# Editing a nanobody against a cupin domain protein

The target is a cupin type-2 domain-containing protein from Actinomycetes.

Target sequence: MMSTRVVSTAGEGEELTAPDATITVRISGKHTGGAFELFEVDAPRGEAAPPHRTPWPKAYYVVHGRMAVLLDGELHDLSPGSAIVIPPNAPHTFTVHTPSVQFLAFAVGDVMSAFFRDLSSHGLEALGRHGVTQ

Starting nanobody, numbered sequentially along the chain: EVQLVESGGGQVETGGSLRLSCQASGSLSDIWAMAWFRQRPGKEREFVATIYLKFGKTTYGSSVKGRFTISRDNAKSTVYLQMNSLKPEDTAVYYCYALSYTGDSWGQGTQVTVSS

All structures and binding outcomes here come from computation, not measurement.

## Step 1: Binder positions 55 and 103

Is the variant with Phe55 to Thr and Gly103 to Ser worse at binding than the starting design?

Prediction: Yes, far worse.

In the starting binder, Phe55 in CDR2 rests against the target's Pro19, Asp20 and Pro44, while Gly103 in CDR3 grazes target Gln134. The variant cannot be placed reliably on the target, and neither edit can be blamed alone. The starting design remains the running best.

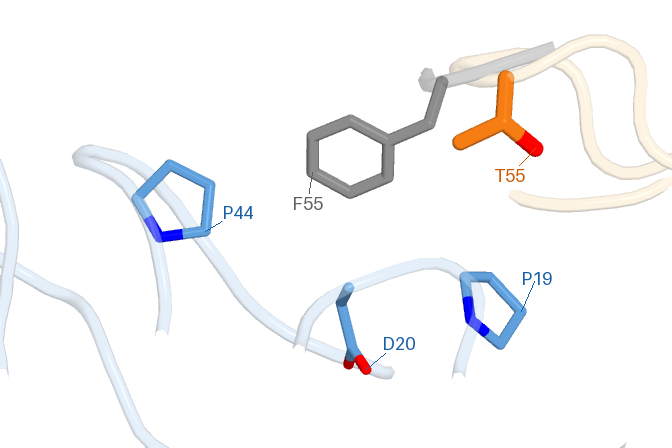
Phe55 to Thr near target Pro19, Asp20 and Pro44, with the old side chain gray, the new one orange and target residues blue. Each close-up shows one of several predicted models, with close polar atoms joined by dashes; only those that persist from model to model count as bonds in the text.

## Step 2: Binder positions 59 and 97

Is the interaction likely to be reinforced by Thr59 to Gly and Tyr97 to Pro?

Prediction: No, it is likely to be severely undermined.

Thr59 hydrogen-bonds to the backbone of target Gly123, and Tyr97 leans on target Leu124. Glycine lacks the hydroxyl, while proline removes the aromatic ring and constrains the backbone. Either could explain why no dependable complex emerges. Both edits are dropped.

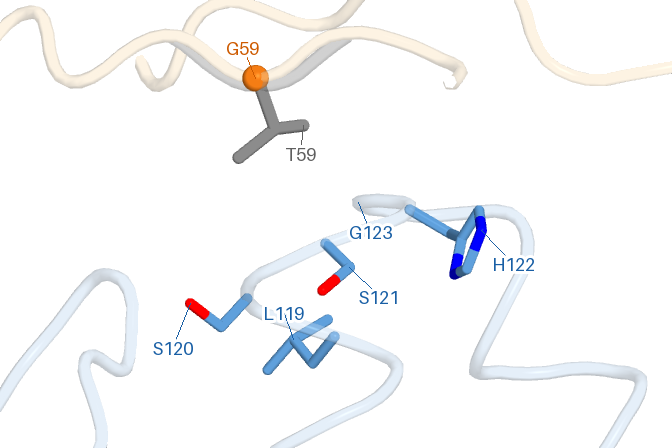
Thr59 to Gly, overlaid on the earlier pose beside target Leu119 through Gly123.

## Step 3: Binder positions 50 and 55

What should Thr50 to Asp and Phe55 to Val do to binding strength, if anything?

Prediction: Probably strengthen it greatly.

Like threonine, Asp50 touches target Leu124 and hydrogen-bonds to its backbone. The smaller Val55 only brushes target Pro19. Elsewhere, target His122 trades contact with binder Phe47 for binder Thr59, and hydrogen bonds to the backbones of target Glu47 and Gly123 disappear. These contacts do not readily explain the gain, which belongs to the pair. Both edits enter the running best.

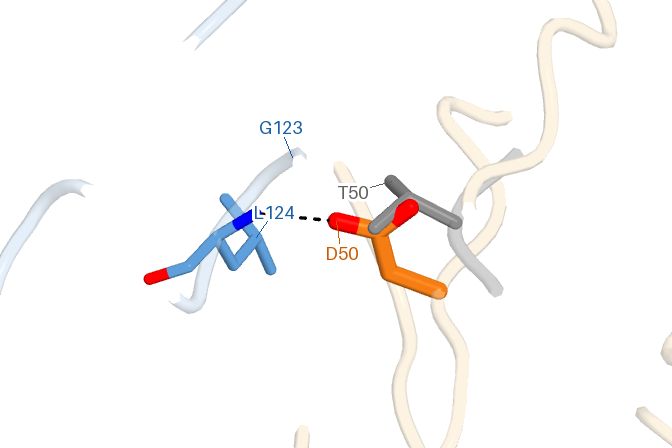
Thr50 to Asp beside target Gly123 and Leu124.

## Step 4: Binder position 99

Does Leu99 to Ser make the association less stable?

Prediction: Yes, much less stable.

Leu99 in CDR3 lies against target Gln134. With serine, no binding arrangement is trustworthy, perhaps because nothing in this version of the binder makes up for the lost bulk. Leucine stays.

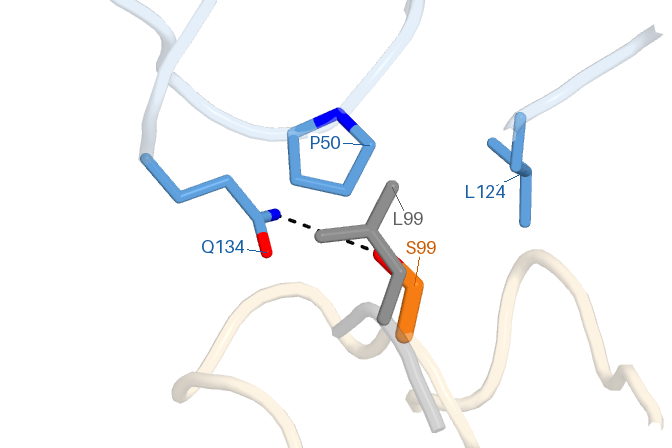
Leu99 to Ser among target Pro50, Leu124 and Gln134.

## Step 5: Binder position 33

Is Ala33 to Tyr expected to increase affinity?

Prediction: No, a large decrease is expected.

Ala33 in CDR1 just reaches target Leu124, which several other binder side chains already surround. A tyrosine ring may crowd that space, although the variant's placement is too uncertain to tell. The edit is discarded.

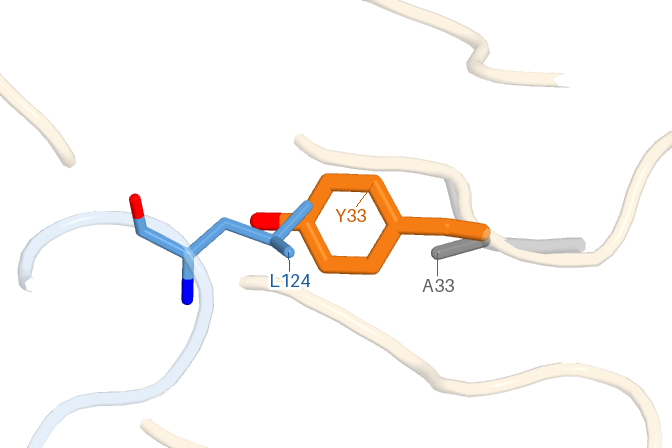
Ala33 to Tyr, superimposed on the earlier pose next to target Leu124.

## Step 6: Binder position 52

How does Tyr52 to Phe affect the thermodynamic favorability of binding?

Prediction: It goes up.

Tyr52 in CDR2 contacts the target's Pro19 and Leu124. Phenylalanine keeps both and adds target Gly123, suggesting that this nonpolar patch prefers a ring without a hydroxyl. Binder Ala33 and Val55 also settle against target Leu124 and Pro19, respectively, though binder Ser100 loses its backbone hydrogen bond to target Gln134. Phe52 is carried forward.

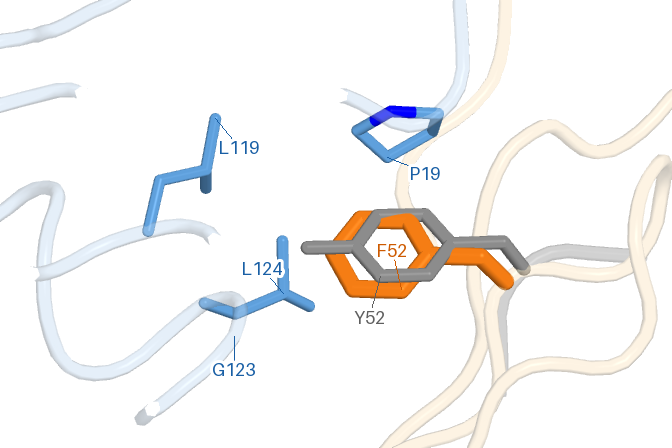
Tyr52 to Phe with target Pro19, Leu119, Gly123 and Leu124.

## Step 7: Binder positions 99 and 104

Is the variant with Leu99 to Ser and Asp104 to Thr worse at binding than the running best?

Prediction: No, it is better.

Leucine's contacts with target Pro50 and Gln134 give way to a serine hydrogen bond to Gln134. Thr104 now sits against that same glutamine, which aspartate hardly reached.

Ser99 alone fared badly in step 4, so its effect seems to depend on context. Thr104 may compensate, but Phe52 is also new since then. Both edits join the running best.

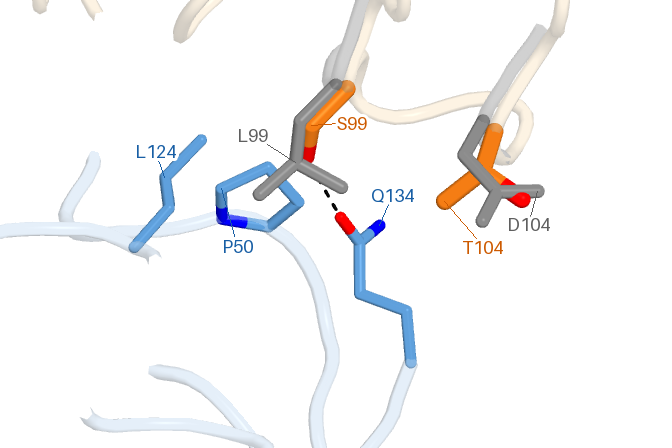
Leu99 to Ser and Asp104 to Thr near target Pro50, Leu124 and Gln134.

## Step 8: Binder positions 59 and 99

Are Thr59 to Gly and Ser99 to Asn likely to reinforce the interaction?

Prediction: No, they are likely to undermine it badly.

Thr59 lies along the target's His122 and Gly123, whereas glycine makes no lasting contact. Asn99 touches target Pro50 and Gln134 but lacks serine's hydrogen bond. Either loss could matter, and neither edit is kept.

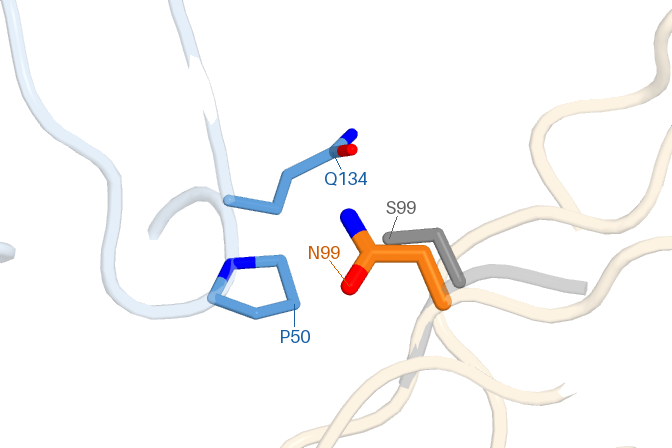
Ser99 to Asn beside target Pro50 and Gln134.

## Step 9: Binder positions 52 and 101

What would Phe52 to Tyr and Tyr101 to Pro do to binding strength?

Prediction: Probably weaken it sharply.

Tyr101 contacts target Glu47 and Pro50 and hydrogen-bonds to the backbone of target Ala48. Proline has no hydrogen-bond donor and could reshape CDR3. Tyr52 was already less favored in step 6, so both edits may contribute. No convincing complex results, and the running best stands.

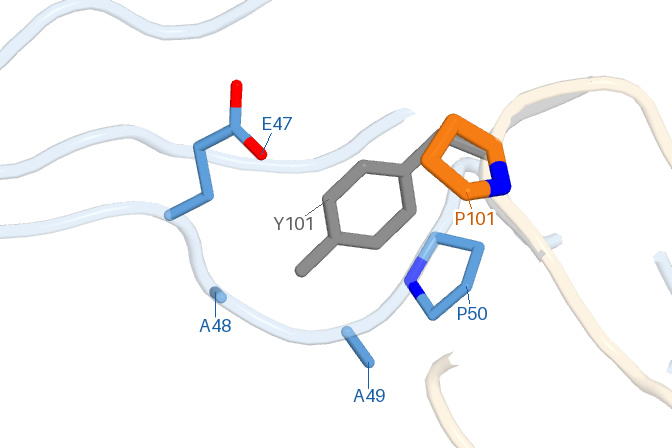
Tyr101 to Pro, placed on the earlier pose with target Glu47, Ala48, Ala49 and Pro50.

## Step 10: Binder position 52

Does Phe52 to Gly destabilize the association?

Prediction: Yes, greatly.

Phe52 spans the target's Pro19, Gly123 and Leu124, while glycine retains only a faint touch on Pro19. The binder shifts, gaining contacts through its Trp32 and Val55 but losing others, including its Lys57 hydrogen bond to the backbone of target Ser120. The ring appears to help seat the binder, and it stays.

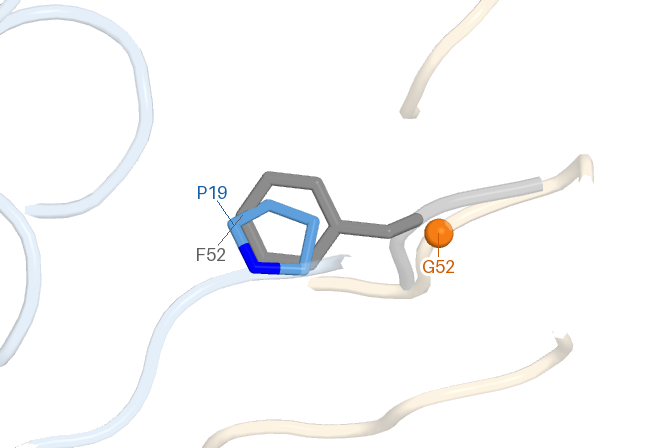
Phe52 to Gly near target Pro19, with the old binder overlaid on the new pose.

## Step 11: Binder position 52

Should Phe52 to Ile raise affinity?

Prediction: No, a decrease is expected.

Isoleucine holds on to target Pro19 but loses target Gly123 and Leu124. The penalty is milder than with glycine, suggesting that nonpolar bulk helps but a ring bridges the patch better. Phe52 is retained.

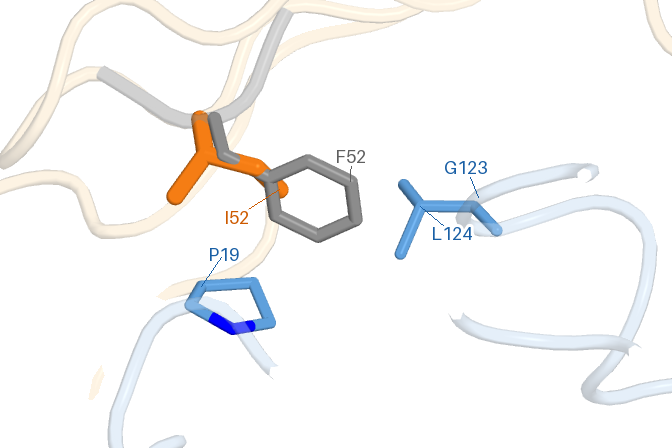
Phe52 to Ile with target Pro19, Gly123 and Leu124.

## Step 12: Binder positions 50 and 103

How is the favorability of binding affected by Asp50 to His and Gly103 to Ser?

Prediction: It goes down steeply.

Asp50 hydrogen-bonds to the backbone of target Leu124, where a bulkier histidine may not fit. Gly103 skims target Gln134, and serine there also featured in step 1, again with a second edit. The bound geometry is unresolved and the effects cannot be separated. Both edits are set aside.

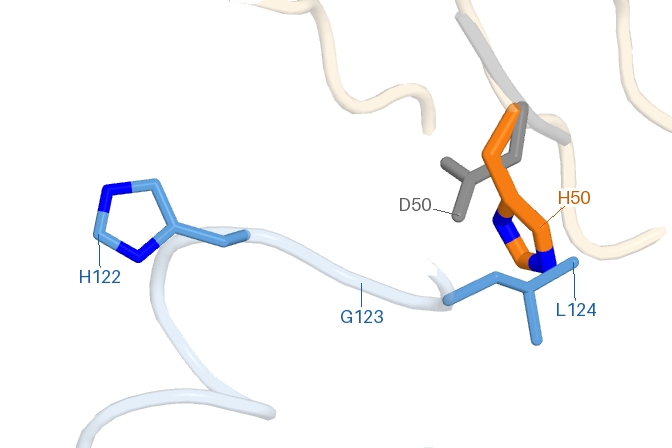
Asp50 to His, overlaid on the earlier pose beside target His122, Gly123 and Leu124.

## Step 13: Binder position 100

Does the Ser100 to Thr variant bind worse than the running best?

Prediction: No, they are comparable.

In this comparison, both residues hydrogen-bond to target Gln134 through their own backbone, which probably explains why an extra methyl group matters little. The running best keeps Ser100.

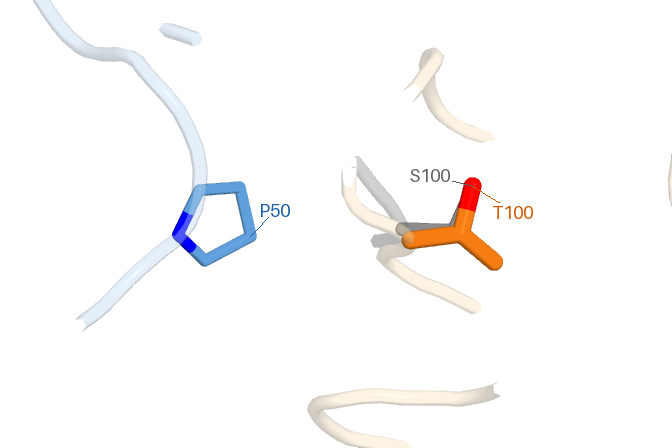
Ser100 to Thr near target Pro50.

## Step 14: Binder positions 55 and 104

Is the interaction likely to be reinforced by Val55 to Phe and Thr104 to Gly?

Prediction: No, it is likely to be heavily undermined.

The restored Phe55 only grazes target Pro19, as valine does, and Gly104 gives up most of threonine's contact with target Gln134. That loss is a plausible cause, but the pair does not isolate it. Neither edit is adopted.

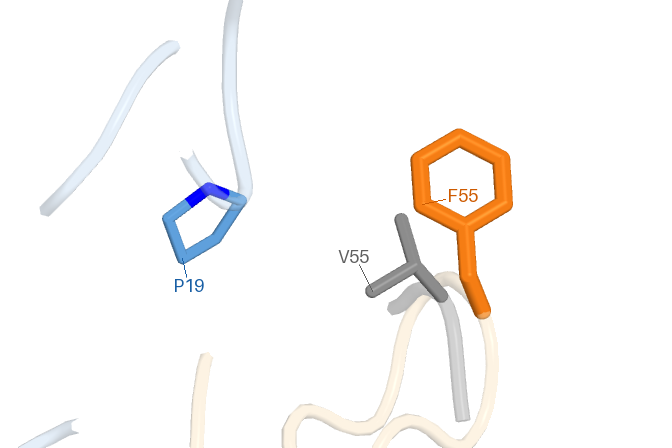
Val55 to Phe beside target Pro19.

## Step 15: Binder position 50

What, if anything, would Asp50 to Gln do to binding strength?

Prediction: Probably weaken it a great deal.

Glutamine keeps the hydrogen bond to target Leu124's backbone and adds one to target Leu119's. However, the binder moves. Its Arg45 gains a salt bridge with target Glu125, while its Phe52 loses target Gly123 and Leu124. The longer side chain seems to add polar bonds at the expense of a more valuable nonpolar fit. Asp50 stays.

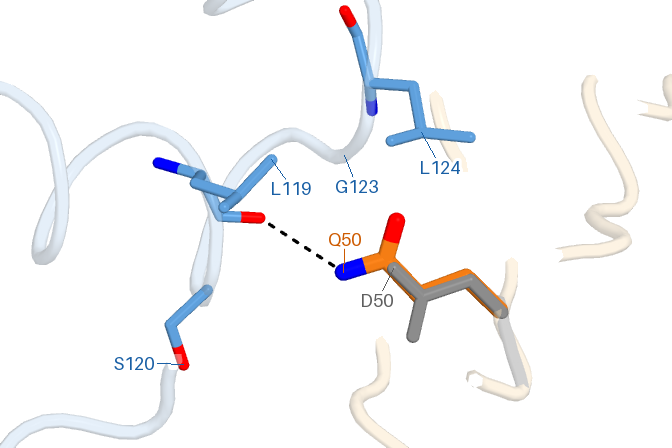
Asp50 to Gln with target Leu119, Ser120, Gly123 and Leu124, the old binder superimposed on the new pose.

## What this target wants

The overall best is the design from step 7, predicted to bind far better than the start and modelled with a confident interface. It carries Thr50 to Asp, Tyr52 to Phe, Phe55 to Val, Leu99 to Ser and Asp104 to Thr.

Final sequence: EVQLVESGGGQVETGGSLRLSCQASGSLSDIWAMAWFRQRPGKEREFVADIFLKVGKTTYGSSVKGRFTISRDNAKSTVYLQMNSLKPEDTAVYYCYASSYTGTSWGQGTQVTVSS

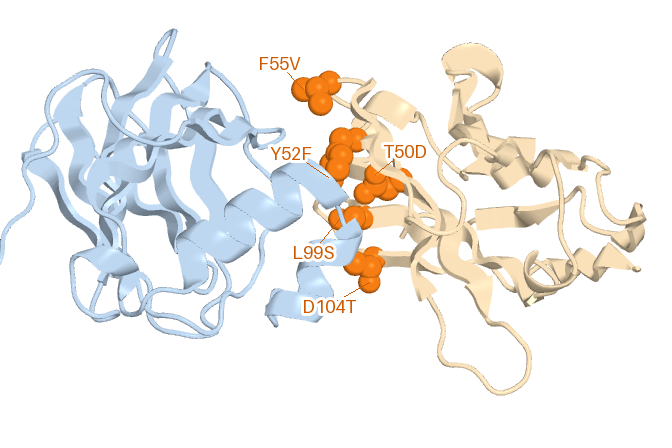
The final complex, with the target pale blue, the binder pale orange and side chains that differ from the start as orange spheres.

Around target Leu124, the predictions favor a short hydrogen-bond acceptor at binder position 50 and a nonpolar aromatic ring at 52 that also reaches target Pro19. The binder's Phe47, Lys57, Thr59 and Tyr97 add contacts along the target stretch from Ser120 to Glu125.

At target Gln134, they favor small polar side chains, with binder Ser99 and Thr104 taken together. Binder position 100 works through its backbone and accepts serine or threonine. The aromatic binder residues Trp32 and Tyr101 cover the target's Glu47 to Pro50 loop, though neither was edited alone. Binder Val55 is likewise supported only by paired edits.

The predictions argue against tyrosine at binder position 33, glutamine at 50 and losing the ring at 52. With less certainty, since these came in pairs, they also disfavor histidine at 50, threonine at 55, glycine at 59 or 104, proline at 97 or 101, asparagine at 99 and serine at 103.